# A nanobody against an ABM domain-containing protein

## The starting design and how it sits

We begin with a nanobody that lies against a strand of its target, an ABM domain-containing protein from Chloroflexota, and reaches the neighbouring helices and a loop. The structures and binding effects here all come from computation, so take them as plausible guesses rather than measurements.

Target: MPQINVLFRVKVKAGREDEFYKLAGEMGRSTRAEDEGCITFTYHRHTRDPNDFFLYEQWRDREALQAHLDRLKEVYGPVSEGDFLPASLMDFWDDVQVDMYNVVD

Starting nanobody: DVQLVESGGGLVQPGGSLRLSCAASGDVPRLNIMGWYRQAPGKQRELVATIRYGGSTNYADSVKGRFTISRDNAKNTVYLQMNSLRPEDTAVYYCNARTLSYFEGTDRYWGQGTLVTVSS

Predicted complex (target, then binder):
Amino acid sequence: MPQINVLFRVKVKAGREDEFYKLAGEMGRSTRAEDEGCITFTYHRHTRDPNDFFLYEQWRDREALQAHLDRLKEVYGPVSEGDFLPASLMDFWDDVQVDMYNVVD
Amino acid sequence: DVQLVESGGGLVQPGGSLRLSCAASGDVPRLNIMGWYRQAPGKQRELVATIRYGGSTNYADSVKGRFTISRDNAKNTVYLQMNSLRPEDTAVYYCNARTLSYFEGTDRYWGQGTLVTVSS
């Protein structure tokens, strides 16, 4: 399986920005420390729009990413039918976008 | 591909109601999020409401309590019930749908828009 490179963009609901800021930092530290096959996992907050975040993540392979997603369910609770992430995370966001990339070298 | 077809727009007096519908057709995947956006003349398009496949909803503050979003997953159709309409609700309303996948990314689909005019 080739390396997985993901740009994950979210818009956080009004009034929840600082709460999500702290959670995103905690999740980044936990993911980098605990999830085998994590190459990069770092949330970024827009310098002017406090609700605008993106996560840049890189995973060794598809299985490593899937294992991370499975661990998110254990940590943050169940994924509702038709959702792709736990409800407790999805409920932070007005908008979600996921884009896949290849490395250019 | 997926085609979104909106209906239900029109002219209505302040305090009136309209119901918008949007049906997805074609080779329709599971639409993780469906929703409504609107754009008034000279303004940027703004979120009105979204609903996830499992029924969880989100509303802009300006419409909360007046608008209700719902969906019928079997028909791939999303609805917007608009009550207590005000002149500032005048806009073109766009249906939106999204697929979400970490392995295939996000696909977004937009309808053509339907005009809602709230005027005396």

Numbering runs sequentially along each chain, not by an antibody scheme, and residues are the nanobody's unless assigned to the target.

In CDR3, Tyr102 and Phe103 rest on a largely hydrophobic patch around target Leu65. Thr106 pairs backbones with target Val98 in the strand, while Arg98 and Arg108 form salt bridges with target Asp95. In CDR2, Arg52 bridges target Asp83 and Asp91, and Tyr53 leans on the target loop at Glu81 and Gly82.

We compare each mutant with the parent sequence, the best design so far. Edits carry forward only when their mutant replaces it.

## The hydrophobic patch and the acidic loop

Our first mutant, N58K with Y102I, is a poorer predicted binder. Lys58 gains a salt bridge to target Asp94. But where Tyr102 fills the patch and hydrogen-bonds to target Glu57, isoleucine touches only target Phe84. Arg52 also loses its bridge to target Asp91.

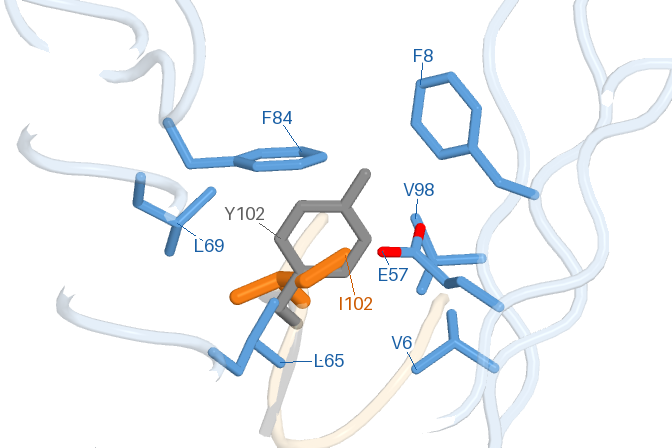
Y102I near target Glu57, Leu65, Leu69 and Phe84, with the old side chain gray, the new one orange and target residues blue. These views use one predicted model apiece and draw its polar contacts as dashes; the text goes by what most predictions agree on, which may be fewer bonds.

With Y53D and T106Q, the modelled interaction gets much weaker. Asp53 gives up the ring's packing and puts a negative charge near the acidic loop. Gln106 keeps the backbone pairing with target Val98 but loses threonine's additional hydrogen bond there. Either could matter.

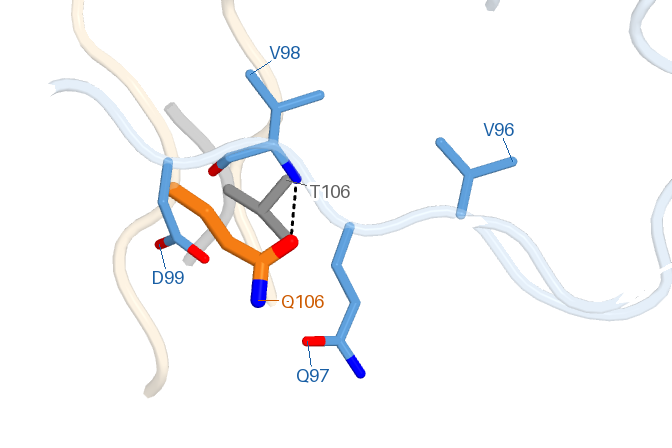
T106Q beside target Gln97 and Val98.

G54A with R98Q is predicted to boost binding, and this mutant becomes the parent sequence. Position 54 loses a backbone hydrogen bond to target Glu81, and position 98 its salt bridge to target Asp95. Arg108 gains a hydrogen bond to the backbone of target Val96, but the contacts don't readily explain the improvement.

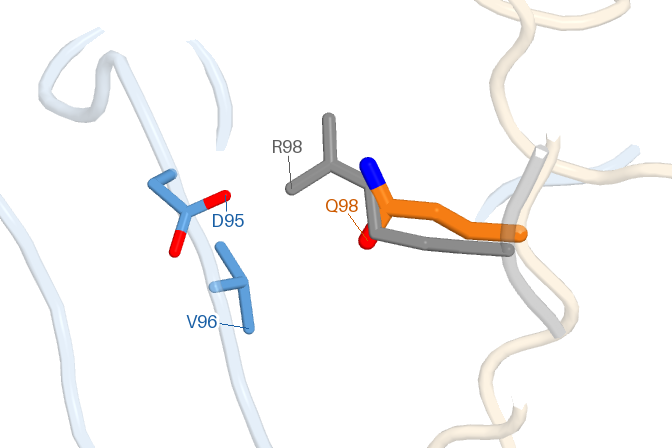
R98Q beside target Asp95 and Val96.

N32Y and S56Y together give a far poorer predicted binder. Tyr56 reaches target Ser80, while Tyr32 trades a hydrogen bond to the backbone of target Gly82 for packing against target Asp83 and Met90. The rings may crowd Arg52, which loses its hydrogen bond to that methionine's backbone.

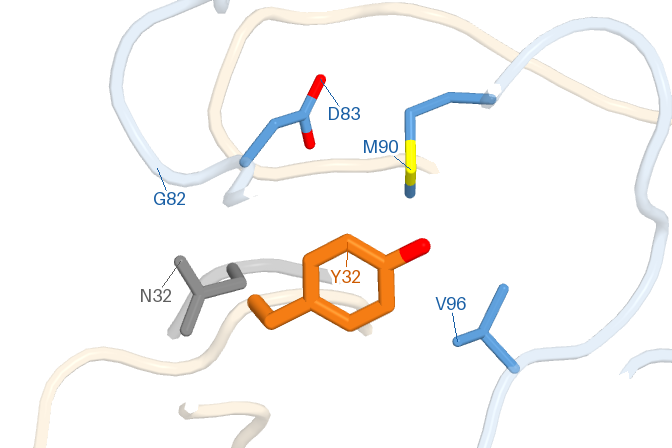
N32Y among target Gly82, Asp83 and Met90.

## CDR3 between the patch and the strand

Next, Q98L with L100E is predicted to diminish binding. Position 98 loses its faint contact with the strand. Glu100, like leucine, lies against target Phe84, and it adds target Val96, but such nonpolar neighbours probably suit a charge poorly.

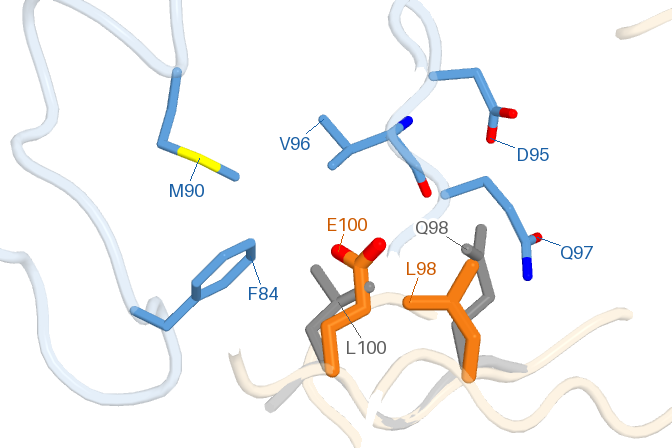
L100E and Q98L near target Phe84, Asp95 and Val96.

When L100N joins Y102V, the modelled interaction gets stronger, and both edits enter the parent sequence. Asn100 stays against target Phe84. Val102 keeps only target Leu69 and Phe84 from tyrosine's broad footprint, so the large ring appears dispensable here. The contacts alone leave the gain unexplained.

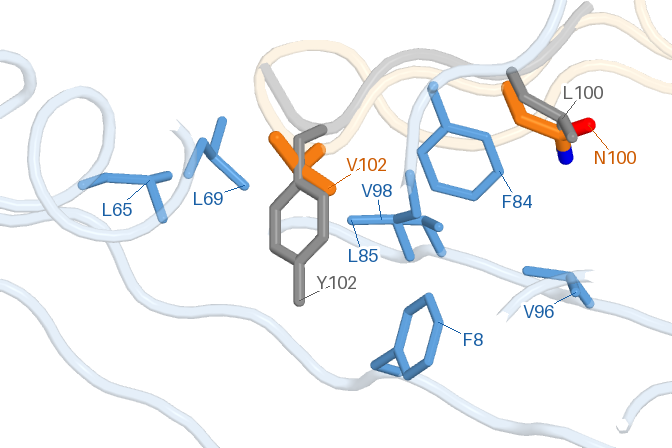
Y102V and L100N near target Leu69, Phe84 and Val96.

G105L with T106L is predicted to diminish binding sharply. The nanobody can no longer be placed reliably, so we have no new contacts to read. In the parent sequence this segment runs along target Val98, and two leucines may obstruct the backbone pairing.

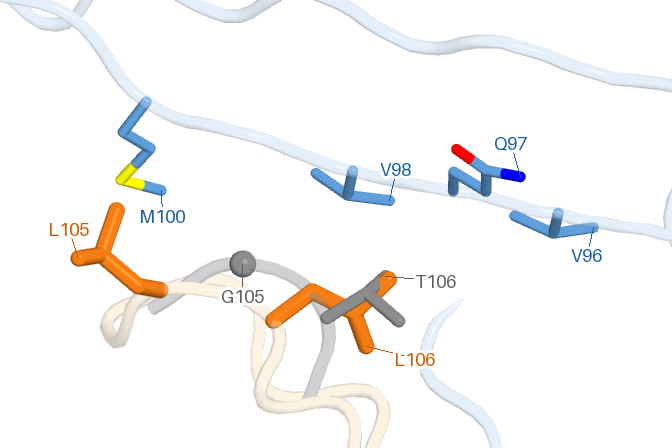
T106L and G105L with target Gln97, Val98 and Met100.

The mutant carrying Y53W and G105Y is a much poorer predicted binder. Trp53 covers the same loop residues as tyrosine, Tyr105 meets target Met100, and Arg52 loses its bridge to target Asp91. Added bulk may shift the fit, though we cannot say through which edit.

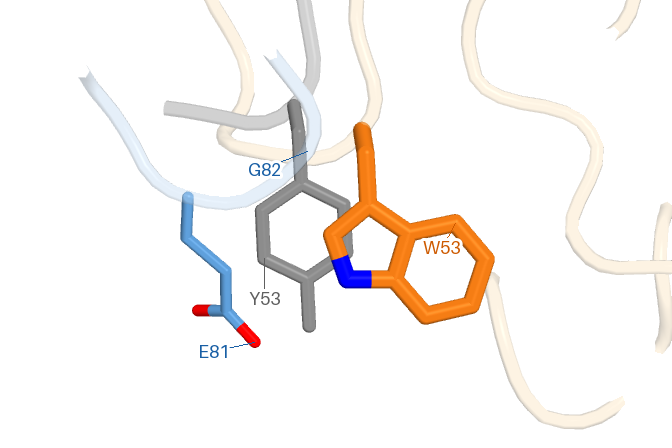
Y53W against target Glu81 and Gly82.

## The rim of the interface

N58Y plus F103Y weakens the modelled interaction. Tyr58 replaces a hydrogen bond to target Asp94 with packing. Tyr103 gains a hydrogen bond to target Gln66 but leaves target Leu69, and the new contacts apparently fail to repay the old.

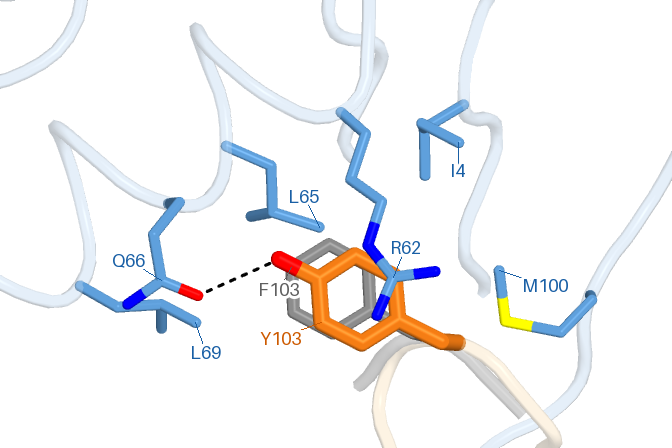
F103Y beside target Arg62, Leu65, Gln66 and Leu69.

With N100V and S101M, we get a poorer predicted binder. Val100 still touches target Phe84, while Met101 loses serine's light contacts and finds no lasting partner. Phe103 slips from target Gln66 and Leu69, suggesting that CDR3 sits differently.

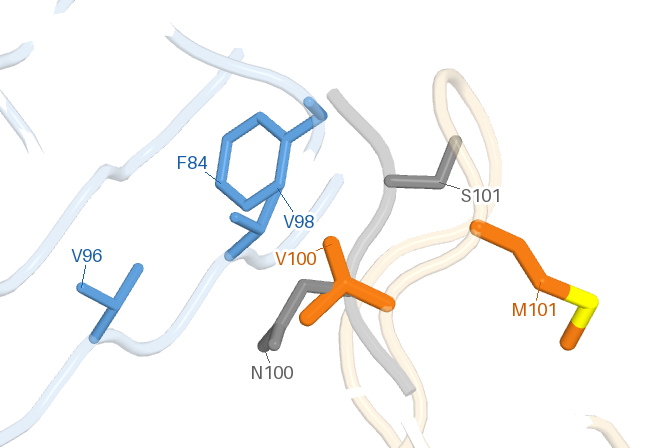
N100V and S101M near target Phe84, Val96 and Val98.

Combining Y53S and G105N is predicted to diminish binding. Asn105 gains a hydrogen bond to the backbone of target Met100, but Thr106 loses packing against target Val98. Ser53 only grazes the acidic loop, probably being too small to stand in for a ring.

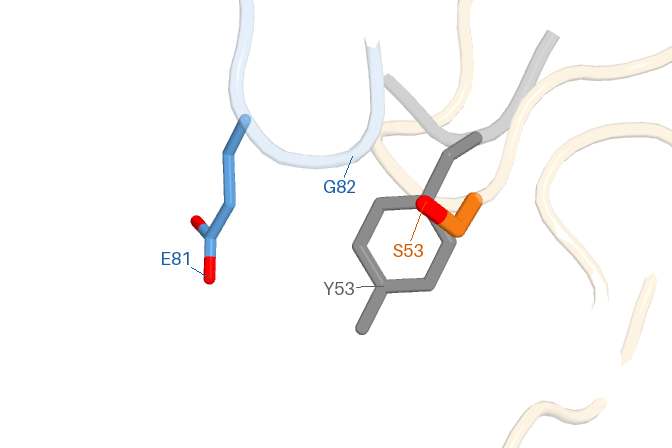
Y53S beside target Glu81 and Gly82.

## Along the strand

N100Q with V102P makes a better predicted binder, which becomes the parent sequence. Glutamine, one carbon longer than asparagine, moves from target Phe84 to target Val96 and hydrogen-bonds to its backbone. Proline keeps valine's contacts with target Leu69 and Phe84 and may stiffen CDR3. Either could outweigh some packing lost elsewhere.

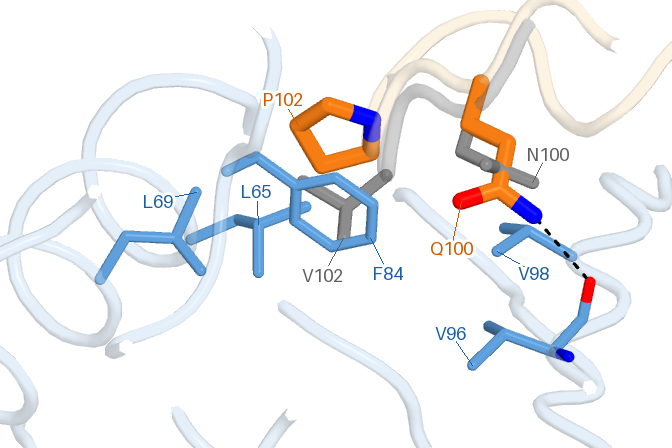
V102P and N100Q near target Leu69, Phe84 and Val96.

After N32Q and R108Q, the modelled interaction gets weaker. Gln32 touches target Gly82 but no longer hydrogen-bonds to it. Gln108 gives up the salt bridge to target Asp95 and hydrogen bonds to target Val96 and Gln97, presumably lacking arginine's charge and reach.

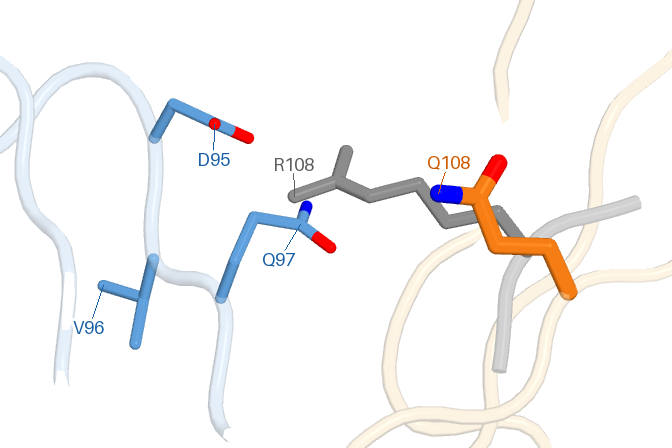
R108Q beside target Asp95, Val96 and Gln97.

S56N paired with Q100W yields a poorer predicted binder. Position 56 remains marginal. Trp100 packs against target Phe84 and Met90 and hydrogen-bonds to target Gly82, but abandons target Val96, whose backbone may be the more useful anchor.

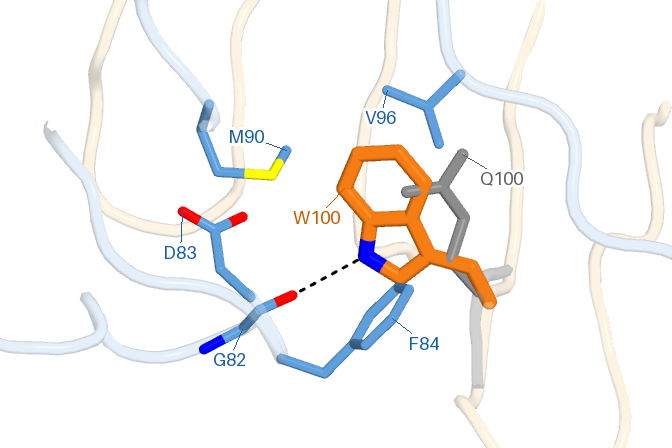
Q100W among target Gly82, Phe84, Met90 and Val96.

## The aspartate pair and the CDR3 tip

R52N with G105D is predicted to diminish binding greatly, and no dependable placement emerges. Asparagine cannot form arginine's salt bridges to target Asp83 and Asp91, and Asp105 adds a charged side chain where glycine skims target Val98 and Met100. Both are plausible causes.

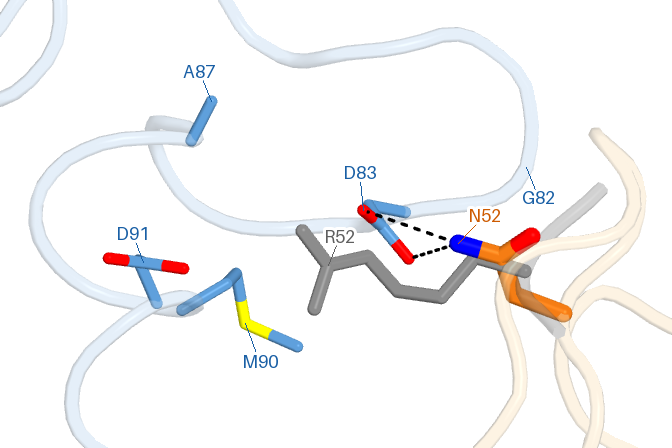
R52N with target Asp83, Met90 and Asp91.

Pair R52N with P102L instead, and the modelled interaction gets weaker than that of the parent sequence. Asn52 hydrogen-bonds to target Asp83, but the salt bridges are gone, as is one between Arg30 and target Glu81. Leu102 spreads further than proline, reaching target Phe8, Leu65 and Val98, so broader packing does not ensure a gain.

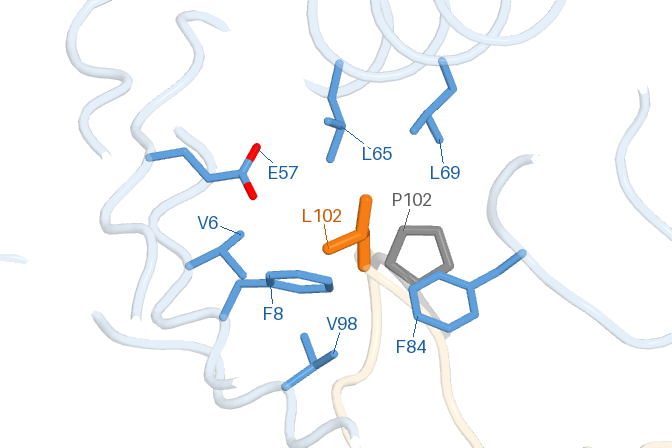
P102L among target Phe8, Leu65, Leu69, Phe84 and Val98.

P102L with G105V produces a far poorer predicted binder. Leucine again spreads across the patch, and Val105 meets target Asp99 and Met100. However, Gln100 loses its hydrogen bond to target Val96, and Arg30 its salt bridge. Every mutant replacing Gly105 fares worse, suggesting that glycine suits this spot, although none changes it alone.

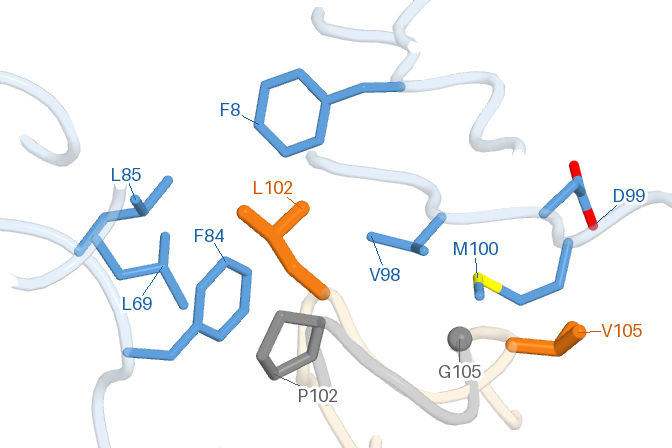
P102L and G105V near target Leu69, Phe84, Asp99 and Met100.

## The whole interface

The best design overall carries G54A, R98Q, L100Q and Y102P relative to the start. It is a far better predicted binder, with a confidently modelled interface.

Final nanobody: DVQLVESGGGLVQPGGSLRLSCAASGDVPRLNIMGWYRQAPGKQRELVATIRYAGSTNYADSVKGRFTISRDNAKNTVYLQMNSLRPEDTAVYYCNAQTQSPFEGTDRYWGQGTLVTVSS

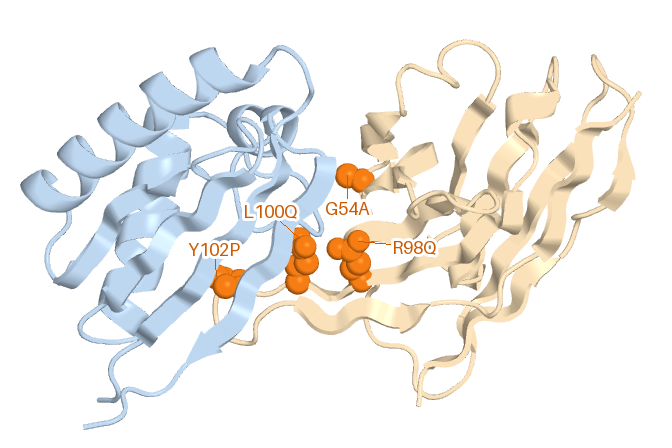
The final complex, with the target pale blue, the nanobody pale orange and side chains that differ from the start as orange spheres.

So what does this target want? Along its strand, the predictions favor hydrogen bonds to the backbone: Gln100 to target Val96, Thr106 to target Val98, and Arg108 to target Val96 alongside a salt bridge to target Asp95. On the acidic side, they favor Arg52 spanning target Asp83 and Asp91, with Tyr53 and Asn32 holding the loop. On the hydrophobic patch, they favor a compact proline or valine at 102 beside Phe103.

They disfavor removing Arg52 or Arg108, putting acids at 53 or 100, enlarging Thr106, and adding a side chain at 105. Because the edits come in pairs, each of these preferences remains an inference.